A leucine near the end of a β-strand, offering both its greasy side chain and its backbone to a partner, is the landmark of this site on pertussis toxin subunit 5. A loop and a helix lie beside that strand, and the binder is a nanobody of 126 residues.

Target sequence: GLPTHLYKNFTVQELALKLKGKNQEFCLTAFMSGRSLVRACLSDAGHEHDTWFDTMLGFAISAYALKSRIALTVEDSPYPGTPGDLLELQICPLNGYCE

Starting nanobody: QVQLVESGGGLVQAGGSLRLSCAASGRTFSYYAMGWYRQAPGKQRELVAAINFFGVTNYGDFVKGRFTISRGNAKNTVYLQMNSLSVEDTAVYYCAAIAFSSVNNVGVDVDNVAYWGQGTQVTVSS

Modelled complex:
């Protein structure tokens, strides 16, 4: 499979939502000073009838609104320059760091 | 599925005010950008105002500061405060759930609307 990477203590710089049609999706851009931007998307494919997509979107929105640090796990895209797949998202302690 | 129910329309004299409300229900409702569009007979549906979850707003050029869109806190409701109404504001006003938005923008093109309400008539008499 494609490599996965864990990025700790980034913040959400951009968040975009596509909530129309068969495959709903959100994409985020994560930022940390001195590191390359991390771009990742999550789709509701395979989760159309559970709360996974909504829960993850809620976390991403909250992290952006609170300017919280996050930890995220991203699977690389097979296509250079395209966002990876967001596998996990954790909000770090308020005003703190993920370990 | 998202369901949208408009209220607050009616007859008002020119110079007057109305407040439209749109109650939304369904899965993931709270994350949609929401907006108001209007359509007068024989005309195309046009943007009045939109607001997304992040508070980003967009207004139709004809609004010129007269209308204000807002979003209720814990309730899945959006409001349109319409002041200084004129005869040209007579139309059916539709609530809309808008599919495309970001922290910087709302995709207000009518083709980006995922769900429409049934509409509420606003009639401004001279």
């Amino acid at each position: 499979g494609l490599p996965t990477h864990l990025y700790k203590n980034f913040t959400v710089q951009e968040l975009a939502l596509k909530l129309k049609g068969k495959n709903q999706e959100f994409c985020l851009t994560a930022f940390m000073s001195g590191r390359s931007l991390v771009r990742a998307c999550l789709s509701d494919a395979g989760h159309e009838h559970d709360t996974w997509f909504d829960t993850m979107l809620g976390f991403a929105i909250s992290a952006y609104a609170l300017k919280s640090r996050i930890a995220l796990t991203v699977e690389d895209s097979p296509y250079p320059g395209t966002p990876g797949d967001l596998l996990e998202l954790q909000i770090c302690p308020l005003n703190g760091y993920c370990e | 599925q998202v369901q949208l129910v408009e209220s607050g329309g009616g007859l008002v004299q020119a110079g007057g005010s109305l407040r439209l409300s749109c109650a939304a229900s369904g899965r993931t409702f709270s994350y949609y950008a929401m907006g108001w569009y209007r359509q007068a007979p024989g005309k195309q549906r046009e943007l009045v105002a939109a607001i997304n979850f992040f508070g980003v707003t967009n207004y139709g050029d004809f609004v010129k500061g007269r209308f204000t869109i807002s979003r209720g806190n814990a309730k899945n409701t959006v409001y349109l405060q319409m002041n200084s109404l004129s005869v040209e504001d007579t139309a059916v006003y539709y609530c809309a759930a808008i599919a495309f938005s970001s922290v910087n923008n709302v995709g207000v093109d009518v083709d980006n609307v995922a769900y429409w309400g049934q509409g509420t008539q606003v009639t401004v008499s001279s």

All structures here, and every rise or fall in binding, come from computation and have not been checked by experiment. Numbering is sequential along each chain and follows no antibody scheme. Target residues are marked as such; all others are the nanobody's.

At the start, A99, S101 and V103 in CDR3 pair backbone to backbone with target L19 (the landmark), L17 and L15, respectively, while CDR1 and CDR2 reach the helix. Each step mutates the template, meaning the best design so far.

Q: F53 in CDR2 rests against target I61. Going by the prediction, is F53→I something I'd regret ordering?

A: No, it improves predicted binding and becomes the template. I53 still meets target I61, and N104 gains a hydrogen bond to target E14. The compact, β-branched side chain may fit here more easily than a ring.

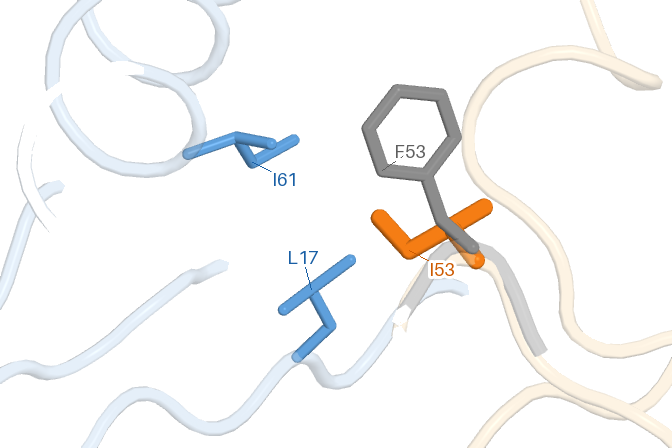
F53→I near target L17 and I61, with the old side chain gray, the new one orange and target residues blue. The close-ups each come from a single predicted structure, whose polar contacts are dashed; some don't hold up in repeat predictions, and the text doesn't count them.

Q: Y32 in CDR1 lies against target L19 and hydrogen-bonds to its backbone and to target Q24. In CDR3, S102 touches target A16, and N105 has no lasting contact. Would you expect Y32→I + S102→N + N105→Y to give a stronger or weaker binder?

A: Stronger, as modelled, and all three carry forward. I32 nestles against target K18, L19 and Q24, while N102 adds a hydrogen bond to target E14. Y31 gains target L17 and Q24 but loses its bond to the backbone of target D54, and both Y31 and I53 leave target I61. Closer packing along the strand may help, though no single mutation can be credited.

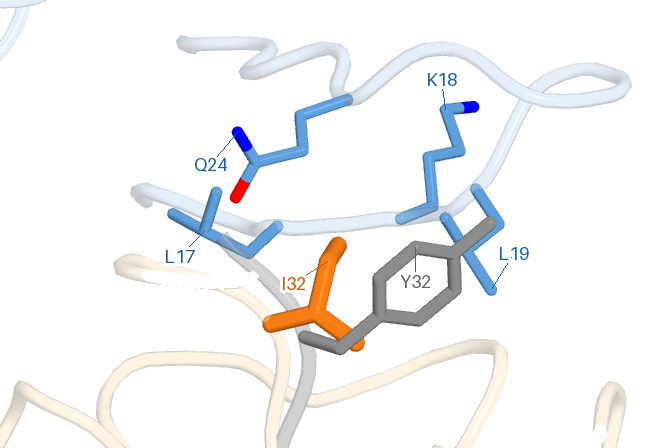
Y32→I beside target L17, K18, L19 and Q24, with the old binder laid onto the new pose.

Q: I53 now leans on target L17. True or false: the reversal I53→F is predicted to cost some binding.

A: True, predicted binding is lost, so I53 stays. The ring only grazes target I61, and Y31 lets go of target L17 and Q24, although other CDR1 residues find new contacts. The bulkier residue may disturb how the loops sit.

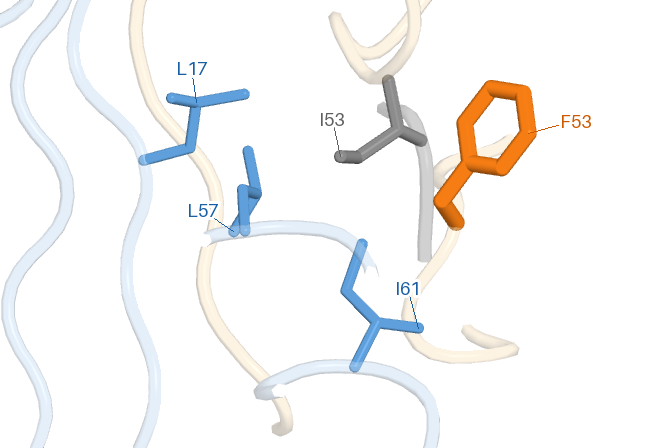
I53→F with target L17, L57 and I61.

Q: V56 and N58 in CDR2 have no stable target contact, while N102 hydrogen-bonds to target E14 and touches target A16. Compare V56→A + N58→A + N102→R with the template: which is predicted to bind more tightly?

A: Neither; they look equivalent in the model, and the template stands. R102 forms a salt bridge with target E14 but leaves target A16, and Q1, V2 and R27 reach target K22. One way of holding the glutamate may be as good as another, or the mutations may offset each other.

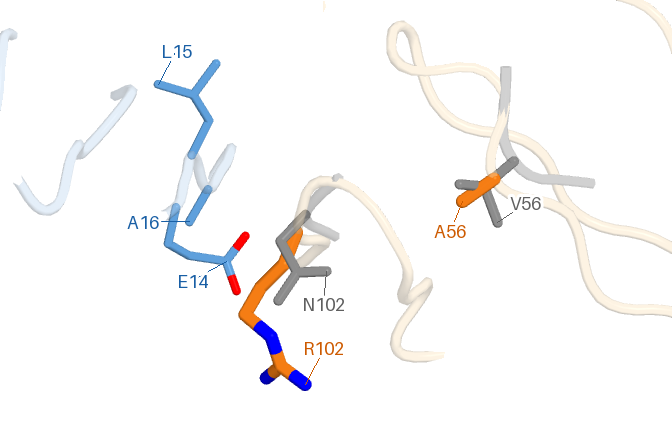
N102→R and V56→A, with target E14, L15 and A16.

Q: N58 makes no regular contact with the target. True or false: N58→A alone would outperform the template in computed binding.

A: True, it is predicted to do slightly better, and it becomes the template. A58 makes no regular contact either, so the interface does not explain this small gain.

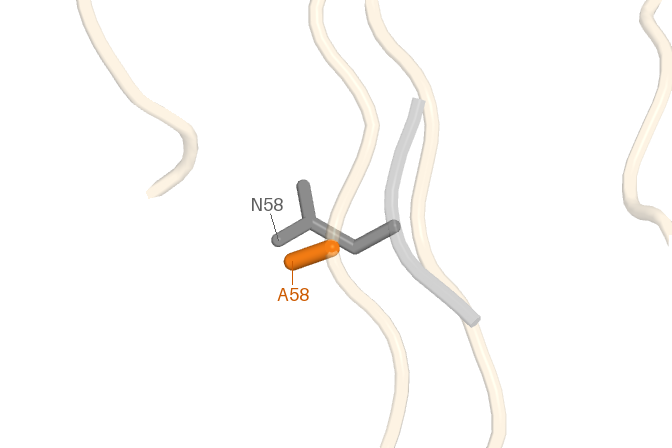
N58→A, with no target residue near enough to draw.

Q: Y115 in CDR3 covers target L19 and hydrogen-bonds to the backbone of target G21. Is Y115→Q an order I'd regret?

A: Probably; predicted binding gets slightly worse, and Y115 stays. Glutamine holds neither contact, although Q1 reaches target K22 and R27 meets target E48. A flexible amide is likely a poorer cover for leucine than an aromatic ring.

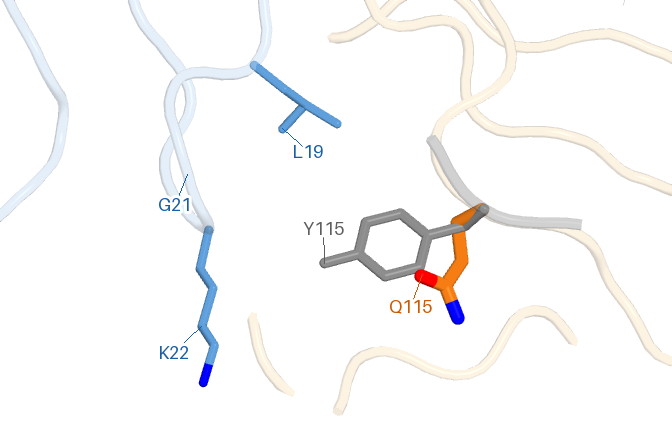
Y115→Q beside target L19, G21 and K22.

Q: With A58 in place, I53 still rests on target L17. If I53→F were made now, would you call the result a stronger or weaker binder?

A: Far weaker, by prediction, so it is dropped. Yet the ring touches target L17 and I61, and contacts appear elsewhere, including a salt bridge from R27 to target E48. The contacts do not explain the loss, but its direction agrees with the earlier comparisons at this position.

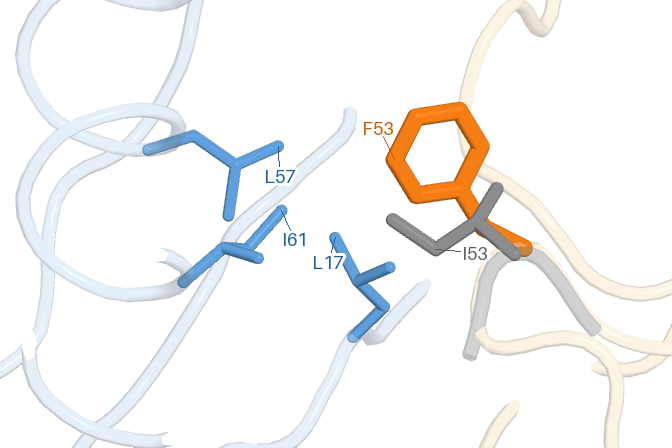
I53→F among target L17, L57 and I61.

Q: F29 in CDR1 touches target L19, A99 pairs with that leucine's backbone, and N102 engages target E14 and A16. True or false: F29→Q + A99→D + N102→W would cost the nanobody some binding.

A: True, predicted binding falls steeply, and the template is kept. The nanobody can no longer be placed reliably, so no new contacts can be trusted. A charge on the paired strand, lost hydrophobic packing or tryptophan's bulk could each contribute.

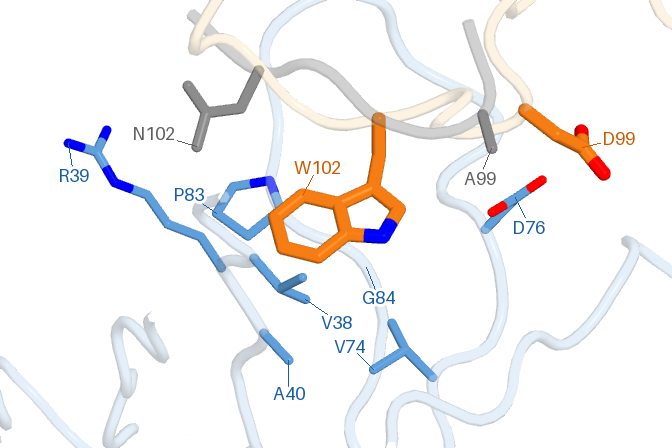
N102→W and A99→D, with target V38, R39, D76 and P83 among those drawn and the old binder laid onto the new pose.

Q: V56 has no persistent partner on the target. Between V56→A and the template, which should bind more tightly?

A: The template does in the prediction, and it stays. A56 has no partner either. F100 loses target K18, while Q1 gains target K22 and K75 gains target D54. Valine may help support CDR2, but its contacts offer no direct explanation.

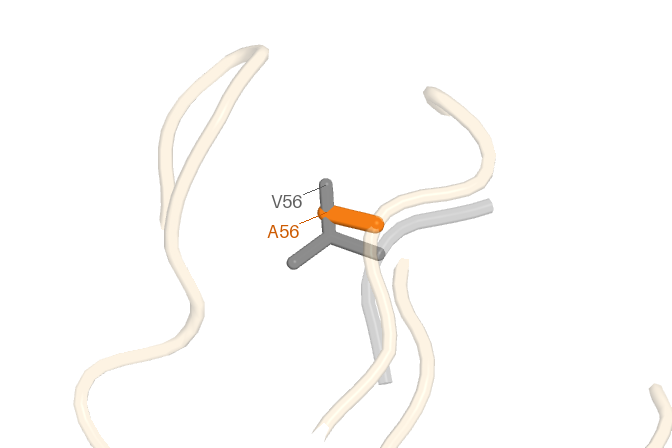
V56→A, with no target residue within drawing range.

Q: I53 sits against target L17, while N52 in CDR2 and V110 in CDR3 lack stable target contacts. True or false: N52→S + I53→L + V110→I would outperform the template.

A: False, it is predicted to bind less well and is set aside. L53 meets target L57 and I61 instead, I32 loses target K18, and F54 loses target I61, although R27 gains polar contacts. Isoleucine's particular shape may matter, but the other two mutations could share the blame.

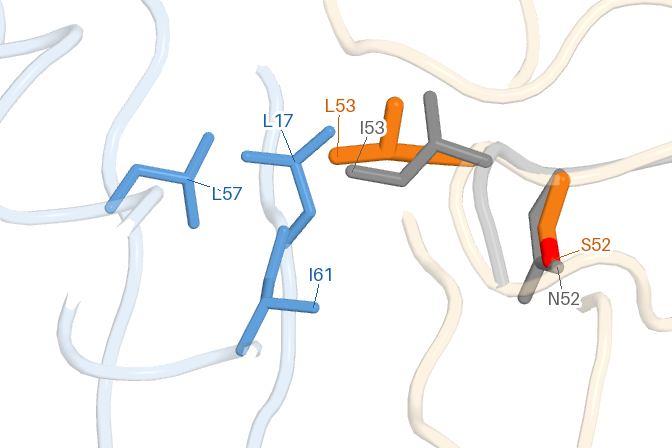
I53→L and N52→S, with target L17, L57 and I61.

Q: I32 contacts target K18, L19 and Q24, A99 pairs with target L19, and N102 meets target E14 and A16. Would I regret ordering I32→V + A99→S + N102→D?

A: Probably; predicted binding gets far worse, and none is kept. The model finds no dependable arrangement of the complex. Repulsion between D102 and target E14 is a plausible cause, though this step cannot separate it from the other changes.

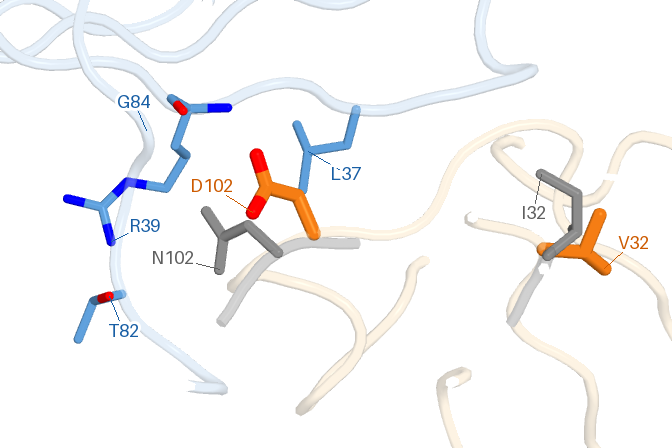
N102→D and I32→V, with target L37, R39, T82 and G84 and the old binder overlaid on the new pose.

Q: Y31 in CDR1 lies among target L17, Q24, F53, D54 and L57, hydrogen-bonding to target D54 and, through its backbone, to target Q24. Would Y31→L make a stronger or weaker binder?

A: Much weaker, as computed, so Y31 remains. L31 touches only target L19. I32 loses target Q24 and Y115 loses target L19, while R27 and F29 find new packing. Tyrosine seems to bridge strand and helix, and leucine lacks both its reach and its hydroxyl.

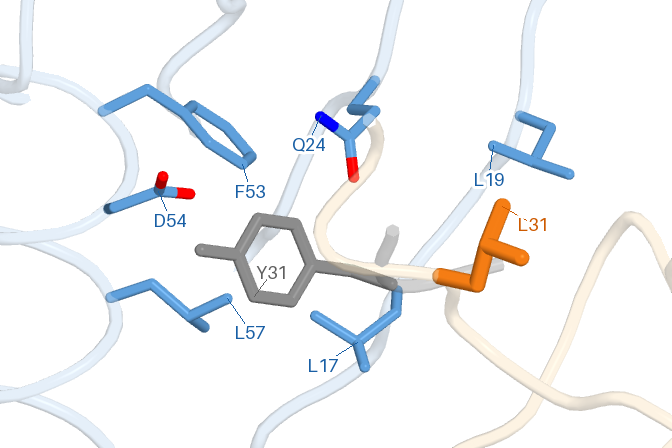
Y31→L with target L17, L19, Q24, F53, D54 and L57.

Q: Y115 lies on target L19 and bonds to the backbone of target G21. True or false: Y115→L would give up some binding.

A: True, modelled binding drops, and the template is unchanged. Leucine, like glutamine, finds no lasting contact. Since neither a greasy nor a polar replacement matches tyrosine, the position probably benefits from having ring and hydroxyl together.

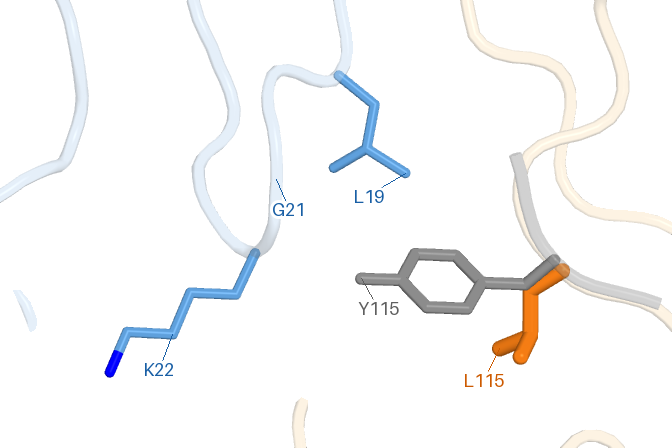
Y115→L near target L19, G21 and K22.

Q: A99 shares a backbone hydrogen bond with target L19. Compare A99→V with the template: which is the tighter binder in the model?

A: The template is predicted to be tighter, so A99 stays. V99 keeps the bond, but F29 loses target L19, I32 loses target K18, and F54 loses target L17, even as R27 adds hydrogen bonds. The branched side chain may crowd neighbouring loops out of position.

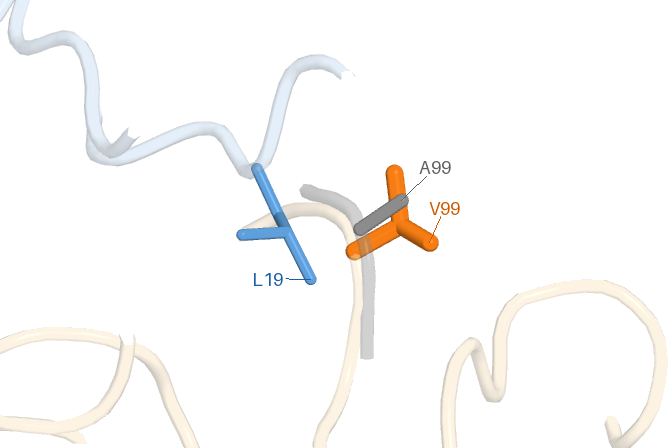
A99→V beside target L19.

Q: A114 in CDR3 only brushes target L19. True or false: A114→W would beat the template at binding the target.

A: False, it is predicted to fall far short and is discarded. No trustworthy placement of the nanobody emerges. A light contact need not mean spare room, and the large indole may simply not fit.

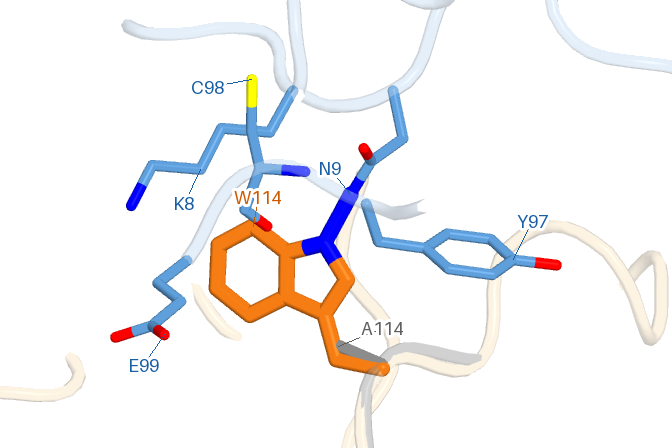
A114→W with target K8, N9, Y97, C98 and E99, and the old binder superimposed on the new pose.

Q: R27 in CDR1 holds target K22 and forms a salt bridge with target D44. N102 meets target E14 and A16, and V103 pairs with target L15 while touching it and target Y64. Is R27→T + N102→Y + V103→Y something I'd regret ordering?

A: Probably; expected binding gets far worse, and the template stands. The modelled complex is too uncertain to read contacts from. Two adjacent tyrosines may disrupt the strand pairing, and threonine cannot form the salt bridge, but their shares are unknown.

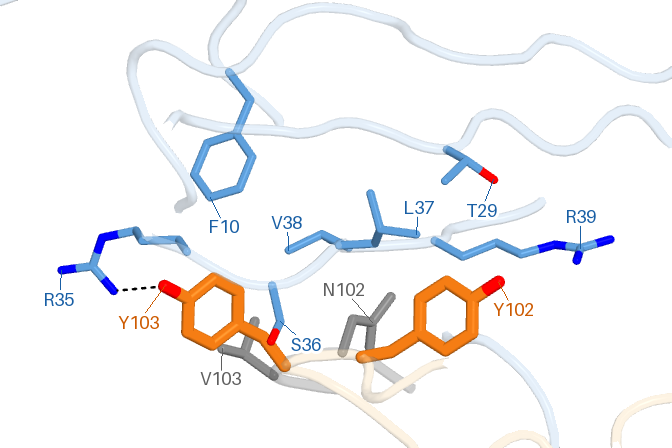
V103→Y and N102→Y, with target F10, T29 and R35 through R39 and the old binder laid onto the new pose.

Q: I32 fits against target K18, L19 and Q24. If I32→V were made alone, would you call the result stronger or weaker?

A: Neither; predicted binding is comparable, and I32 is retained. V32 loses target K18 but keeps the other two, adding a bond from its backbone to target Q24, while A114 settles onto target L19. Either β-branched residue seems adequate, which suggests that the steep loss with I32→V + A99→S + N102→D depends on at least one of the other two mutations.

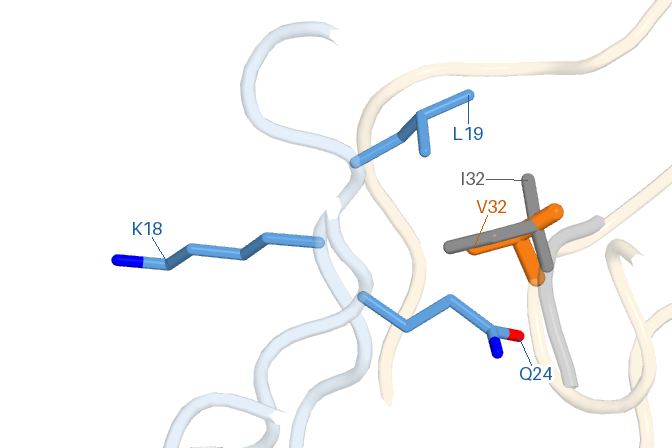
I32→V beside target K18, L19 and Q24.

Q: A99 and S101 pair with the backbones of target L19 and L17, and Y115 holds target L19 and G21. True or false: A99→Q + S101→Y + Y115→G would cost some binding.

A: True, much of the predicted binding is lost, and none carries forward. Both backbone pairings survive, Q99 adds a bond to the backbone of target L19, and Y101 leans on target L17. However, G115 has no stable contact, and Y31 loses target L17 and Q24 as F29 and S30 gain contacts. Larger strand residues may displace Y31, compounding the removal of Y115.

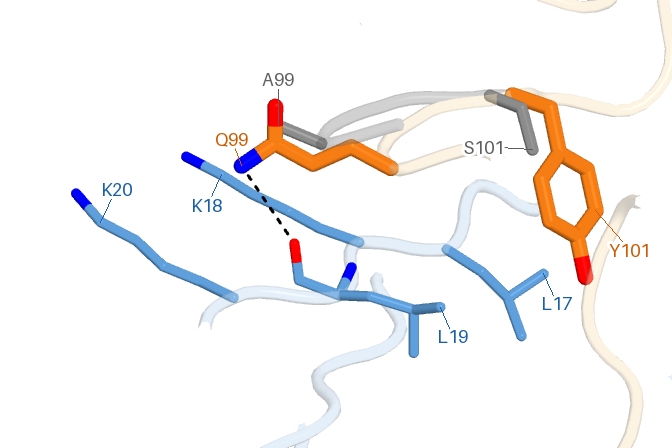
A99→Q and S101→Y along target L17, K18, L19 and K20.

The best design overall carries Y32→I + F53→I + N58→A + S102→N + N105→Y and is predicted to bind far better than the start, with a confidently modelled interface.

Final sequence: QVQLVESGGGLVQAGGSLRLSCAASGRTFSYIAMGWYRQAPGKQRELVAAINIFGVTAYGDFVKGRFTISRGNAKNTVYLQMNSLSVEDTAVYYCAAIAFSNVNYVGVDVDNVAYWGQGTQVTVSS

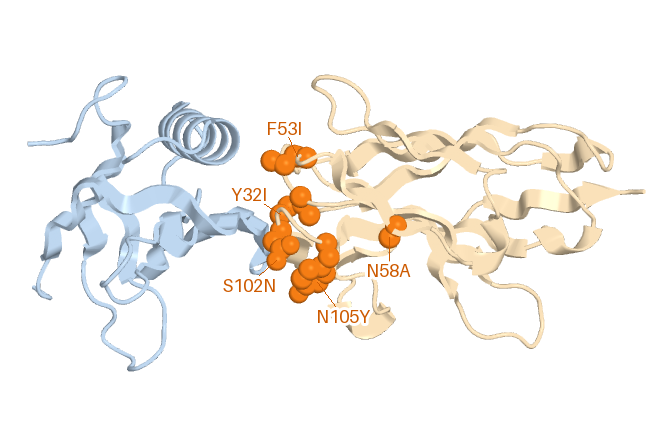
The whole final complex, with the target pale blue, the binder pale orange and side chains that differ from the start as orange spheres.

The predictions favor a binder that pairs with the target's strand and covers its leucines. In CDR3, the backbones of A99, S101 and V103 do the pairing, with alanine preferred over valine at 99. F100 lies over target A16 and K18, and a hydrogen-bond donor at 102 appears to suit target E14, although that position only ever changes alongside others.

Around this core, the predictions favor tyrosine at 31 to span strand and helix, and tyrosine at 115 to reach target L19 and G21. Position 32 accepts isoleucine or valine, and position 53 prefers isoleucine to phenylalanine, beside F54 on target L15, L17 and I61. Away from the interface, valine at 56 and, slightly, alanine at 58 are favored.

They argue against tryptophan at 114, replacing either of those tyrosines, and combinations that put bulky or acidic residues along the paired strand. New contacts at the rim, such as those of Q1 or R27, often accompany weaker predicted binding and are a poor reason to give up packing at the core.